Q: The target is a KTSC domain-containing protein, or possibly one domain of it, with this sequence: MSIPEMVPVASSNVAEIGHDANTEVLFIRFNDGSLYTYKGVPVFEYEGLLSADSVGSYLHRNIKGNYPYERIG
The binder is a nanobody that starts as: QVQLQESGGGLVQPGGSLRLSCAASGLTAKYYRTSWYRQAPGKERELVATTFSVSGFTQYADSVKGRFTISRDNAKNTVSLQMNSLKPEDTAVYYCNLKFRRSGTLYNYWGQGTQVTVSS

The two are predicted to dock like this:
Amino acid sequence: MSIPEMVPVASSNVAEIGHDANTEVLFIRFNDGSLYTYKGVPVFEYEGLLSADSVGSYLHRNIKGNYPYERIG
Amino acid sequence: QVQLQESGGGLVQPGGSLRLSCAASGLTAKYYRTSWYRQAPGKERELVATTFSVSGFTQYADSVKGRFTISRDNAKNTVSLQMNSLKPEDTAVYYCNLKFRRSGTLYNYWGQGTQVTVSS
Repeated sequence: MSIPEMVPVASSNVAEIGHDANTEVLFIRFNDGSLYTYKGVPVFEYEGLLSADSVGSYLHRNIKGNYPYERIG
Repeated sequence: QVQLQESGGGLVQPGGSLRLSCAASGLTAKYYRTSWYRQAPGKERELVATTFSVSGFTQYADSVKGRFTISRDNAKNTVSLQMNSLKPEDTAVYYCNLKFRRSGTLYNYWGQGTQVTVSS
């Protein structure tokens, strides 16, 4: 699995985010260093994360519980 | 530095149409959100419509669904709001808003607004 370009974010929990539009996989690196993938995430969700006032809030409201996920690091 | 310039506002009778435009200059981000907000006197500014730079996904406030259409013109680097079947309740100053994140920082830009007045 190839990790896409990760964009840093200012968040109490999330360190950086990335998205592979071809595979529709969203990557979330948390501040403790853990790396999670969310599958089937269309690019507009990533655009939403990149433009959100709060990345953590967006993740909680729109991503967690809506897409299957796996810890990979 | 991103600058936004709205145009297309004016006075129109109920049932009429207007087309607003928002031209962006100095924008280099690939992923960004462009939204139209409006604010009537004595009321809070409210979200009207949103579009995204890559997907083109759109969202609308319930009060304008079916009457307003947001669109992008990549050749002119503009976002437009086609407003049909206008009602007096649509009277407000309309603002263009552009947001994107770069190097951890959320950038948030506003235009100066354009007045829309719907009255007989």
Where do the two meet?

A: The site combines a helical surface of the target, including F44, E47, G48, L50 and S51, with loop residues around P8 to A10 and A52 to D53. The binder's CDR1 and CDR2 face the helical part, while CDR3 reaches the loops. Numbering is sequential along each chain, not by an antibody scheme. All structures and binding effects here are computed, and none has been checked by experiment.

Q: The first mutant combines V54Y in CDR2 with G104A in CDR3. V54 hydrogen-bonds through its backbone to target E47, and G104 pairs with the backbone of target P8 and A10. Where is it predicted to land relative to the starting design?

A: Above it, so it becomes the parent, the best design so far. Y54 keeps the backbone bond and lays its ring against target V43 and E47. A104 trades glycine's hydrogen bonds for nonpolar contact with target P8 and V9. Binder Y31 also reaches target Y46, while binder R101 loses some contact with target L50. Added packing probably helps, but the credit cannot be divided between the mutations.

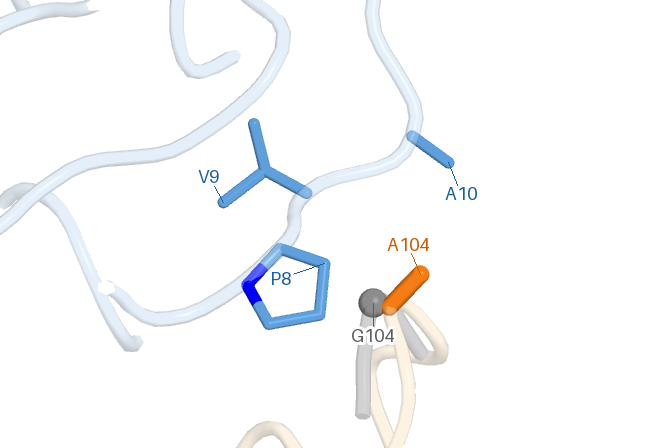
G104A beside target P8, V9 and A10, with the old side chain gray, the new one orange and target residues blue. Here and below, any dashes link polar atoms that lie close in one sampled model; the text follows the consensus of the predictions, so the two can differ.

Q: Next come Y54V and F57Y together. Y54 lies against target V43 and E47, and F57 against target F44. Does the pair weaken the modelled interaction?

A: Yes, greatly, and the parent stays. Y57 still meets target F44, but V54 offers only the backbone bond to target E47. The lost tyrosine packing is the likelier cause, though this pair alone cannot establish that.

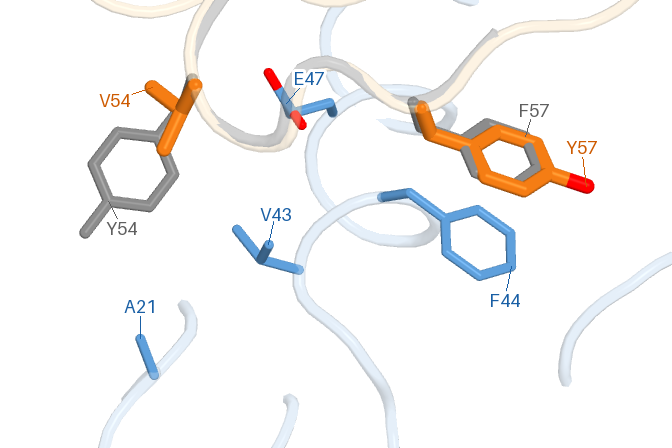
Y54V and F57Y with target V43, F44 and E47.

Q: Binder S55 touches target F44 and hydrogen-bonds to target E47 through both backbone and side chain. Is S55W expected to retain less affinity than the parent?

A: Yes, far less, and it is dropped. The mutant has no reliable modelled placement, so its contacts are unknown. Tryptophan removes the hydroxyl that bonds to target E47 and is probably too bulky for the space.

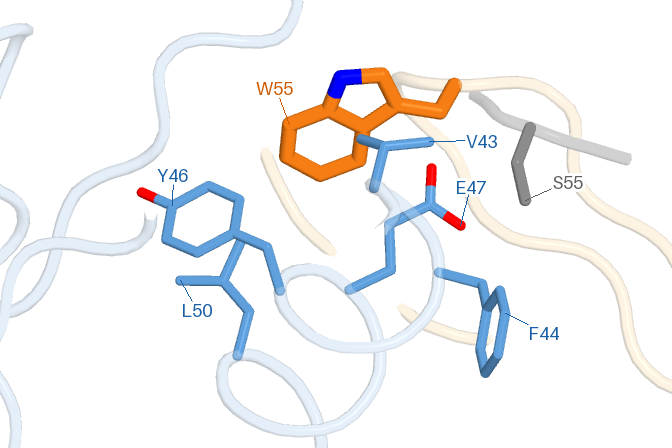
S55W with target V43, F44, Y46 and E47.

Q: In the parent, F52 of CDR2 covers target F44, E47 and G48. Is F52R predicted to be affinity-enhancing, affinity-reducing or affinity-neutral?

A: Strongly affinity-reducing, so F52 stays. No trustworthy complex emerges. Arginine might seem a good partner for target E47, but a flexible, charged chain probably cannot replace a flat ring on the surface that target G48 leaves open.

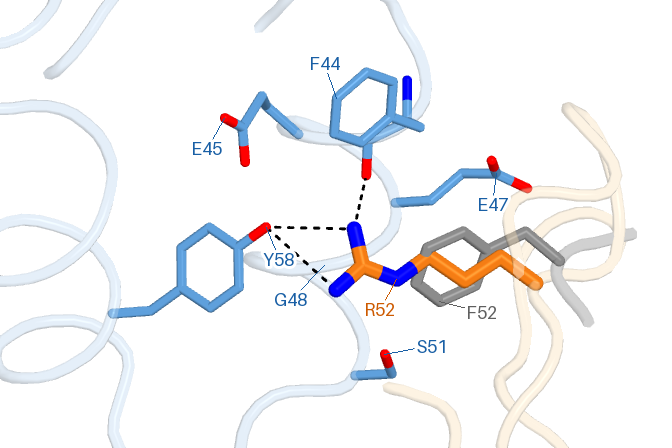
F52R with target F44, E47, G48 and S51.

Q: R101 in CDR3 contacts target V9 and hydrogen-bonds to the backbone of target L50 and A52. Where do the predictions put R101N relative to the parent?

A: Above it, and N101 is carried forward. It touches target V9 and L50, bonds to the backbone of target A10 and L50, and pairs its own backbone with that of L50. Binder R33 and A104 gain bonds to the backbone of target S51 and P8 respectively, though A104 leaves target V9 and binder L106 leaves target S51. A short amide seems to fit among these backbone groups better than a long arginine.

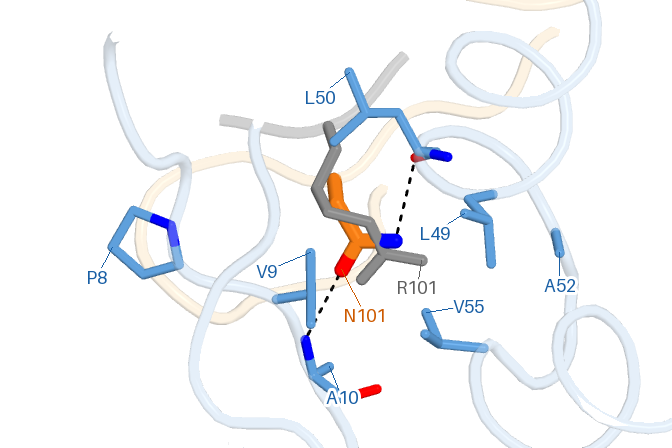
R101N with target P8, V9, A10, L50 and A52.

Q: Binder S103 only grazes target P8. Does S103G weaken the predicted interaction?

A: No, it tightens, making this mutant the parent. G103 has no lasting target contact, but its neighbors shift. N101 now bonds to the backbone of target P8, giving up its bond to A10 and its backbone pairing with L50. A104 regains target V9 and L106 regains target S51, while R33 loses its bond to the S51 backbone. Glycine permits unusual backbone angles, which may let CDR3 settle more comfortably.

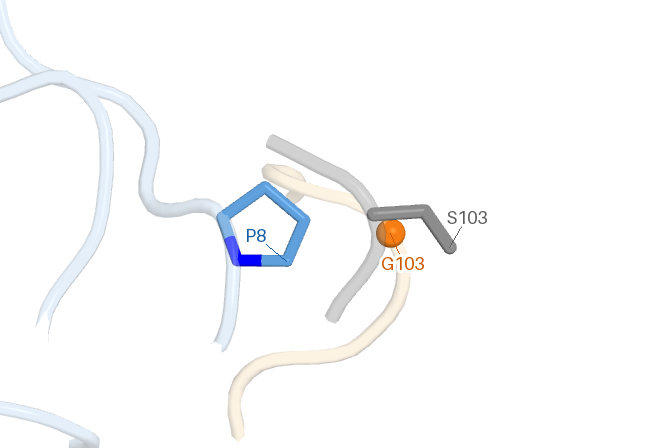
S103G near target P8.

Q: R102, also in CDR3, makes no consistent contact with the target. Does R102E retain less predicted affinity than the parent?

A: No, it retains about the same, and the parent is kept. E102 does not engage the target either, which probably explains why reversing the charge matters so little.

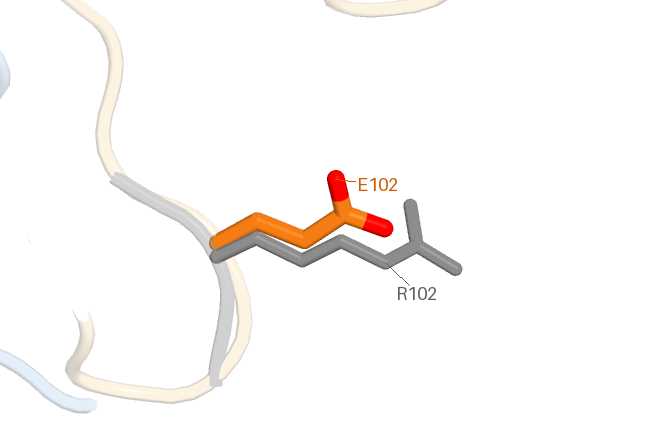
R102E, with no target residue close enough to be drawn.

Q: R33 in CDR1 rests against target S51 and hydrogen-bonds to it and to the backbone of target G48. How is R33G categorised in the predictions?

A: Affinity-neutral, so R33 remains. G33 merely brushes target S51. Binder K99 moves against S51, and N101 swaps its bond to target P8 for bonds to the backbone of target A10 and L50, while A104 loses target P8 and V9. These shifts may offset one another, or R33's bonds may add little, since exposed polar groups can bond to water instead.

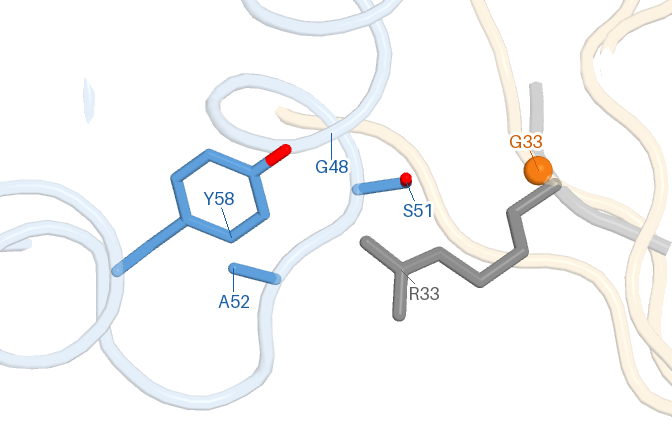
R33G with target G48, S51, A52 and Y58.

Q: Take F52P with Y54L. F52 sits on target F44, E47 and G48, and Y54 on target V43 and E47. Where is this mutant expected to land?

A: Far below the parent, and neither mutation is kept. The model cannot place it with confidence. Both rings disappear from the helical surface, and proline may also distort CDR2, but the two effects cannot be separated.

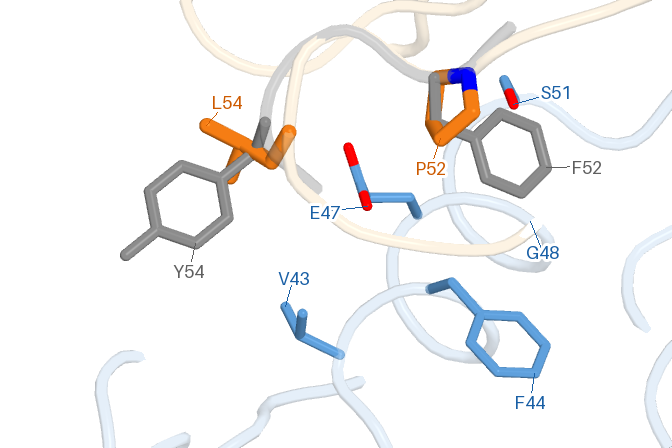
F52P and Y54L laid onto the parent's pose, with target V43, F44, E47 and G48.

Q: Binder N101 bonds to the backbone of target P8 and touches target L50. Does N101F weaken the computed interaction?

A: Yes, severely, so N101 stays. No dependable binding arrangement appears. Despite the nonpolar target residues nearby, a large ring probably crowds the spot, and it cannot hydrogen-bond to the target's backbone.

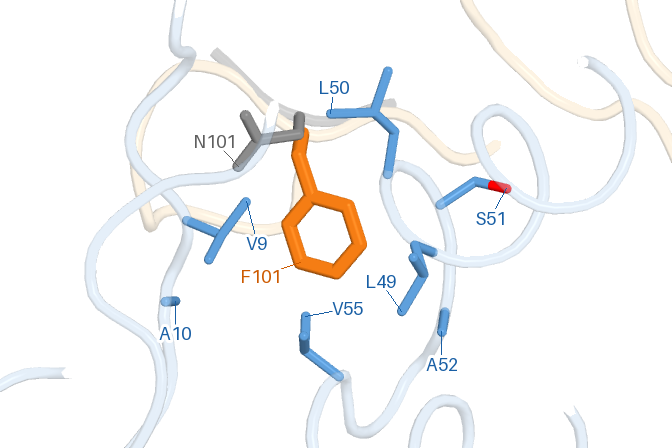
N101F laid onto the parent's pose, with target V9, A10, L50 and A52.

Q: L106 in CDR3 leans on target S51. Is L106V predicted to retain less affinity?

A: Yes, much less, and it is set aside. V106 touches target D53 instead. Binder A104 loses target P8 and V9, and N101's bond moves from target P8 to A10. Binder R33 and K99 gain contacts with target S51 and D53 respectively, apparently without compensating. The shorter valine may fail to reach target S51 and so unsettle the loop.

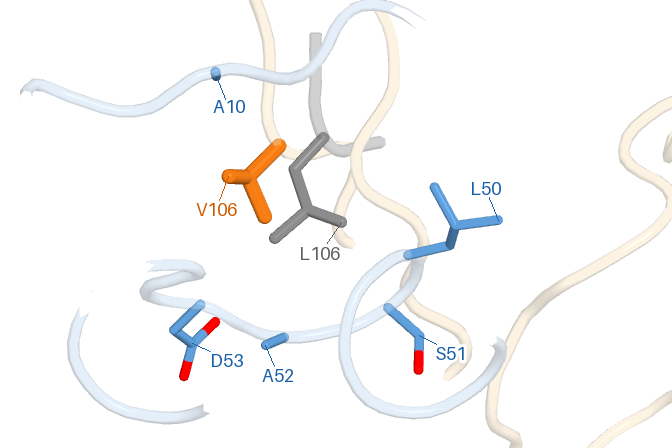
L106V with target L50, S51, A52 and D53.

Q: F52W puts a larger aromatic in place of the ring that covers target F44, E47 and G48. Which predicted category does it fall into?

A: Affinity-reducing, by a wide margin, and the parent stands. Its position on the target is uncertain. Together with the arginine result, this suggests that the spot selects for phenylalanine's size and shape, and that aromatic character alone is not enough.

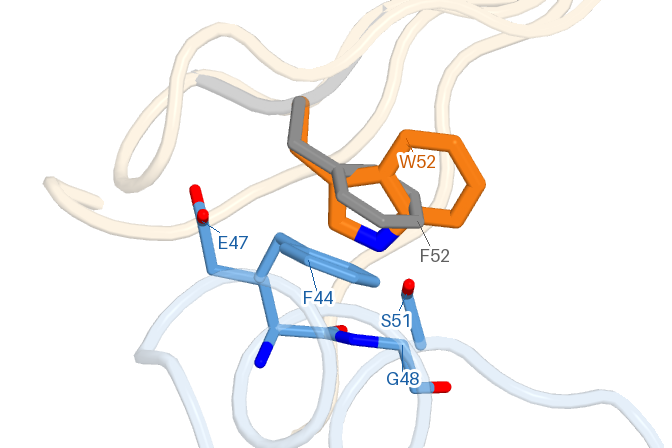
F52W laid onto the parent's pose, with target F44, E47, G48 and S51.

Q: Now S55G with F57L. Both original residues touch target F44, and S55 also bonds to target E47. Where does the modelling place this mutant?

A: Far below the parent, with no credible docked structure, so it is discarded. Losing the hydroxyl would account for both this result and S55W, but losing the F57 ring could matter too.

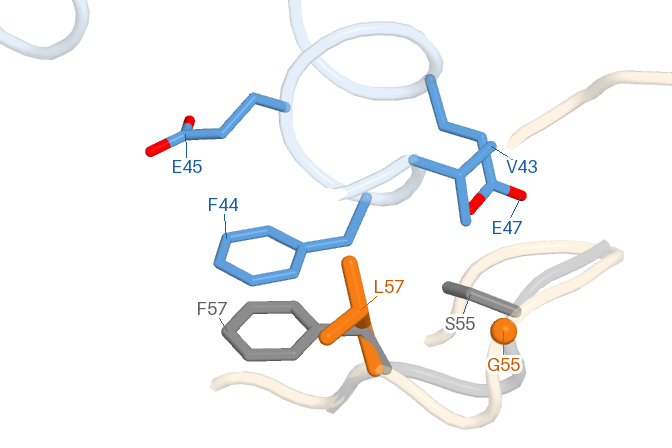
S55G and F57L laid onto the parent's pose, with target V43, F44 and E47.

Q: Return to binder L106, against target S51. Is L106M expected to weaken the interaction?

A: Yes, though less than valine does, and L106 stays. M106 still reaches target S51, but binder N101 loses its packing against target L50. Leucine's combination of length and branching may support the loop better than either substitute.

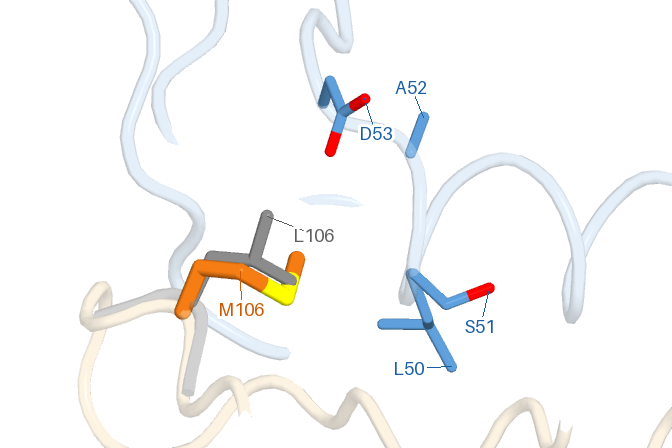
L106M with target L50, S51, A52 and D53.

Q: N101R restores the starting arginine, replacing an asparagine that bonds to target P8 and touches target L50. Does it retain less predicted affinity?

A: Yes, far less, so asparagine is kept. R101 still touches target L50 but bonds to the backbone of target A52 instead of P8. Binder R33 loses its bonds to target G48 and S51, and A104 loses target P8. All three side chains seen here fit a preference for something compact and polar.

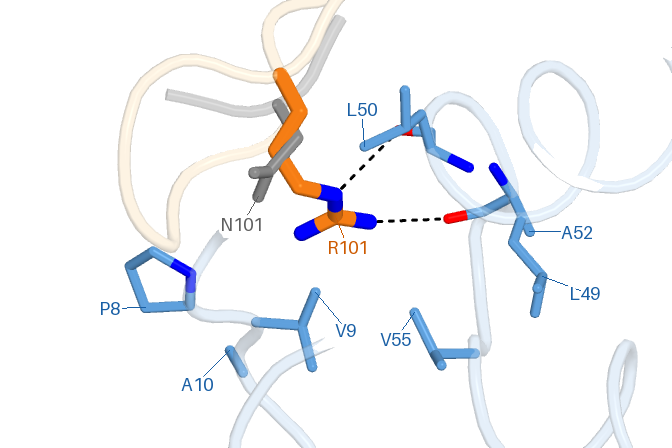
N101R with target P8, V9, A10, L50 and A52.

Q: Binder F57 rests on target F44. How do the predictions categorise F57Y on its own?

A: Affinity-neutral, leaving the parent unchanged. Y57 keeps the same contact, and its hydroxyl seems to add nothing. This points to Y54V as the main cause of the earlier pair's decline, although the parent has changed since then.

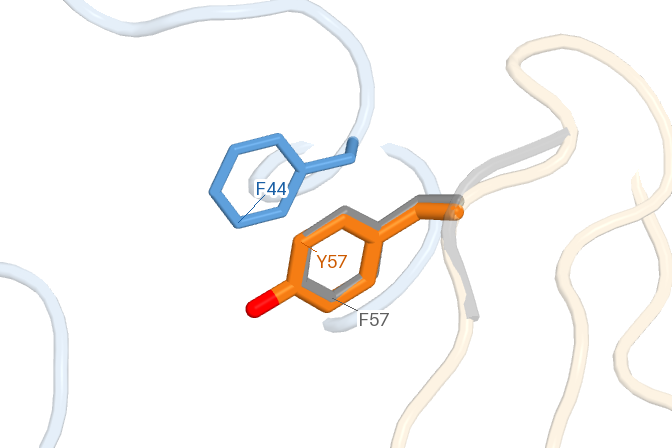
F57Y beside target F44.

Q: Binder A104 nestles against target P8 and V9. Where is A104S predicted to land?

A: Below the parent, so A104 remains. S104 only skims target P8, V9 and A10. A methyl group probably suits this nonpolar patch better than a hydroxyl, which is costly to strip of water.

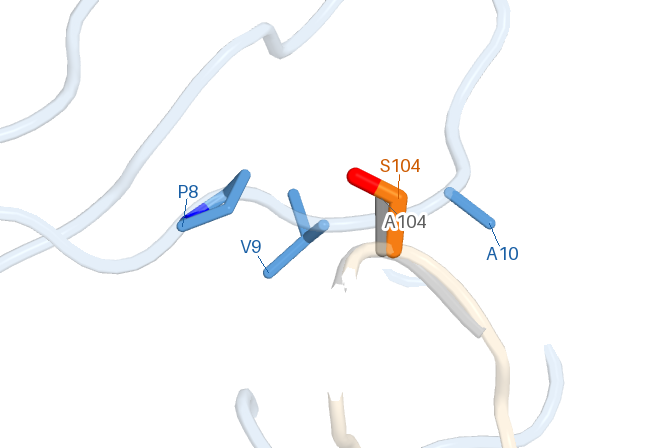
A104S with target P8, V9 and A10.

Q: K99 in CDR3 forms a salt bridge with target D53. Does K99R weaken the modelled interaction?

A: No, it is essentially unaffected, and the parent is retained. R99 keeps the salt bridge and adds a bond to the backbone of target S51, while binder R33 loses its bonds to target G48 and S51. Either positive side chain appears to serve.

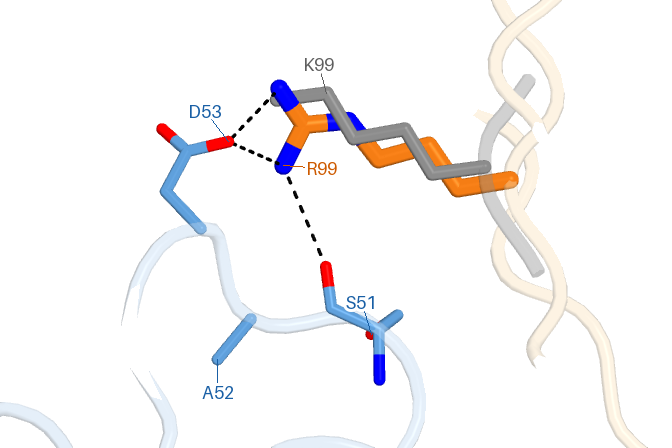
K99R with target S51, A52 and D53.

Q: Which design comes out best overall?

A: The one carrying V54Y, R101N, S103G and G104A. It is predicted to bind far better than the start, with a confidently modelled interface, and its sequence is: QVQLQESGGGLVQPGGSLRLSCAASGLTAKYYRTSWYRQAPGKERELVATTFSYSGFTQYADSVKGRFTISRDNAKNTVSLQMNSLKPEDTAVYYCNLKFNRGATLYNYWGQGTQVTVSS

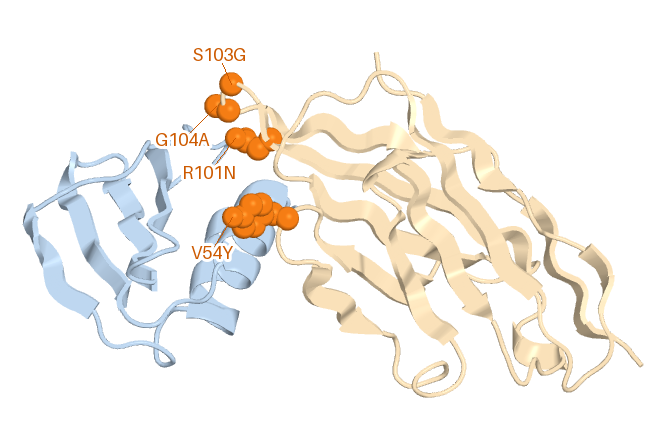
The whole final complex, with the target pale blue, the binder pale orange and side chains that differ from the start as orange spheres.

Q: What does this target want from a binder?

A: On the helical surface, the predictions favor a closely fitted CDR2: phenylalanine at 52 over target F44, E47 and G48, tyrosine at 54 against target V43, serine at 55 bonding to target E47, and phenylalanine or tyrosine at 57 on target F44. The support for 54 comes only from paired mutations. Binder Y31 contacts target Y46, E47 and L50 but is never varied.

In CDR3 they favor a compact, polar asparagine at 101, a flexible glycine at 103, a small nonpolar alanine at 104 against target P8 and V9, and leucine at 106 on target S51. Lysine or arginine at 99 pairs with target D53, and binder positions 33 and 102 tolerate the changes tried. The predictions argue against tryptophan or arginine at 52, bulk at 55 or 101, serine at 104, and valine or methionine at 106.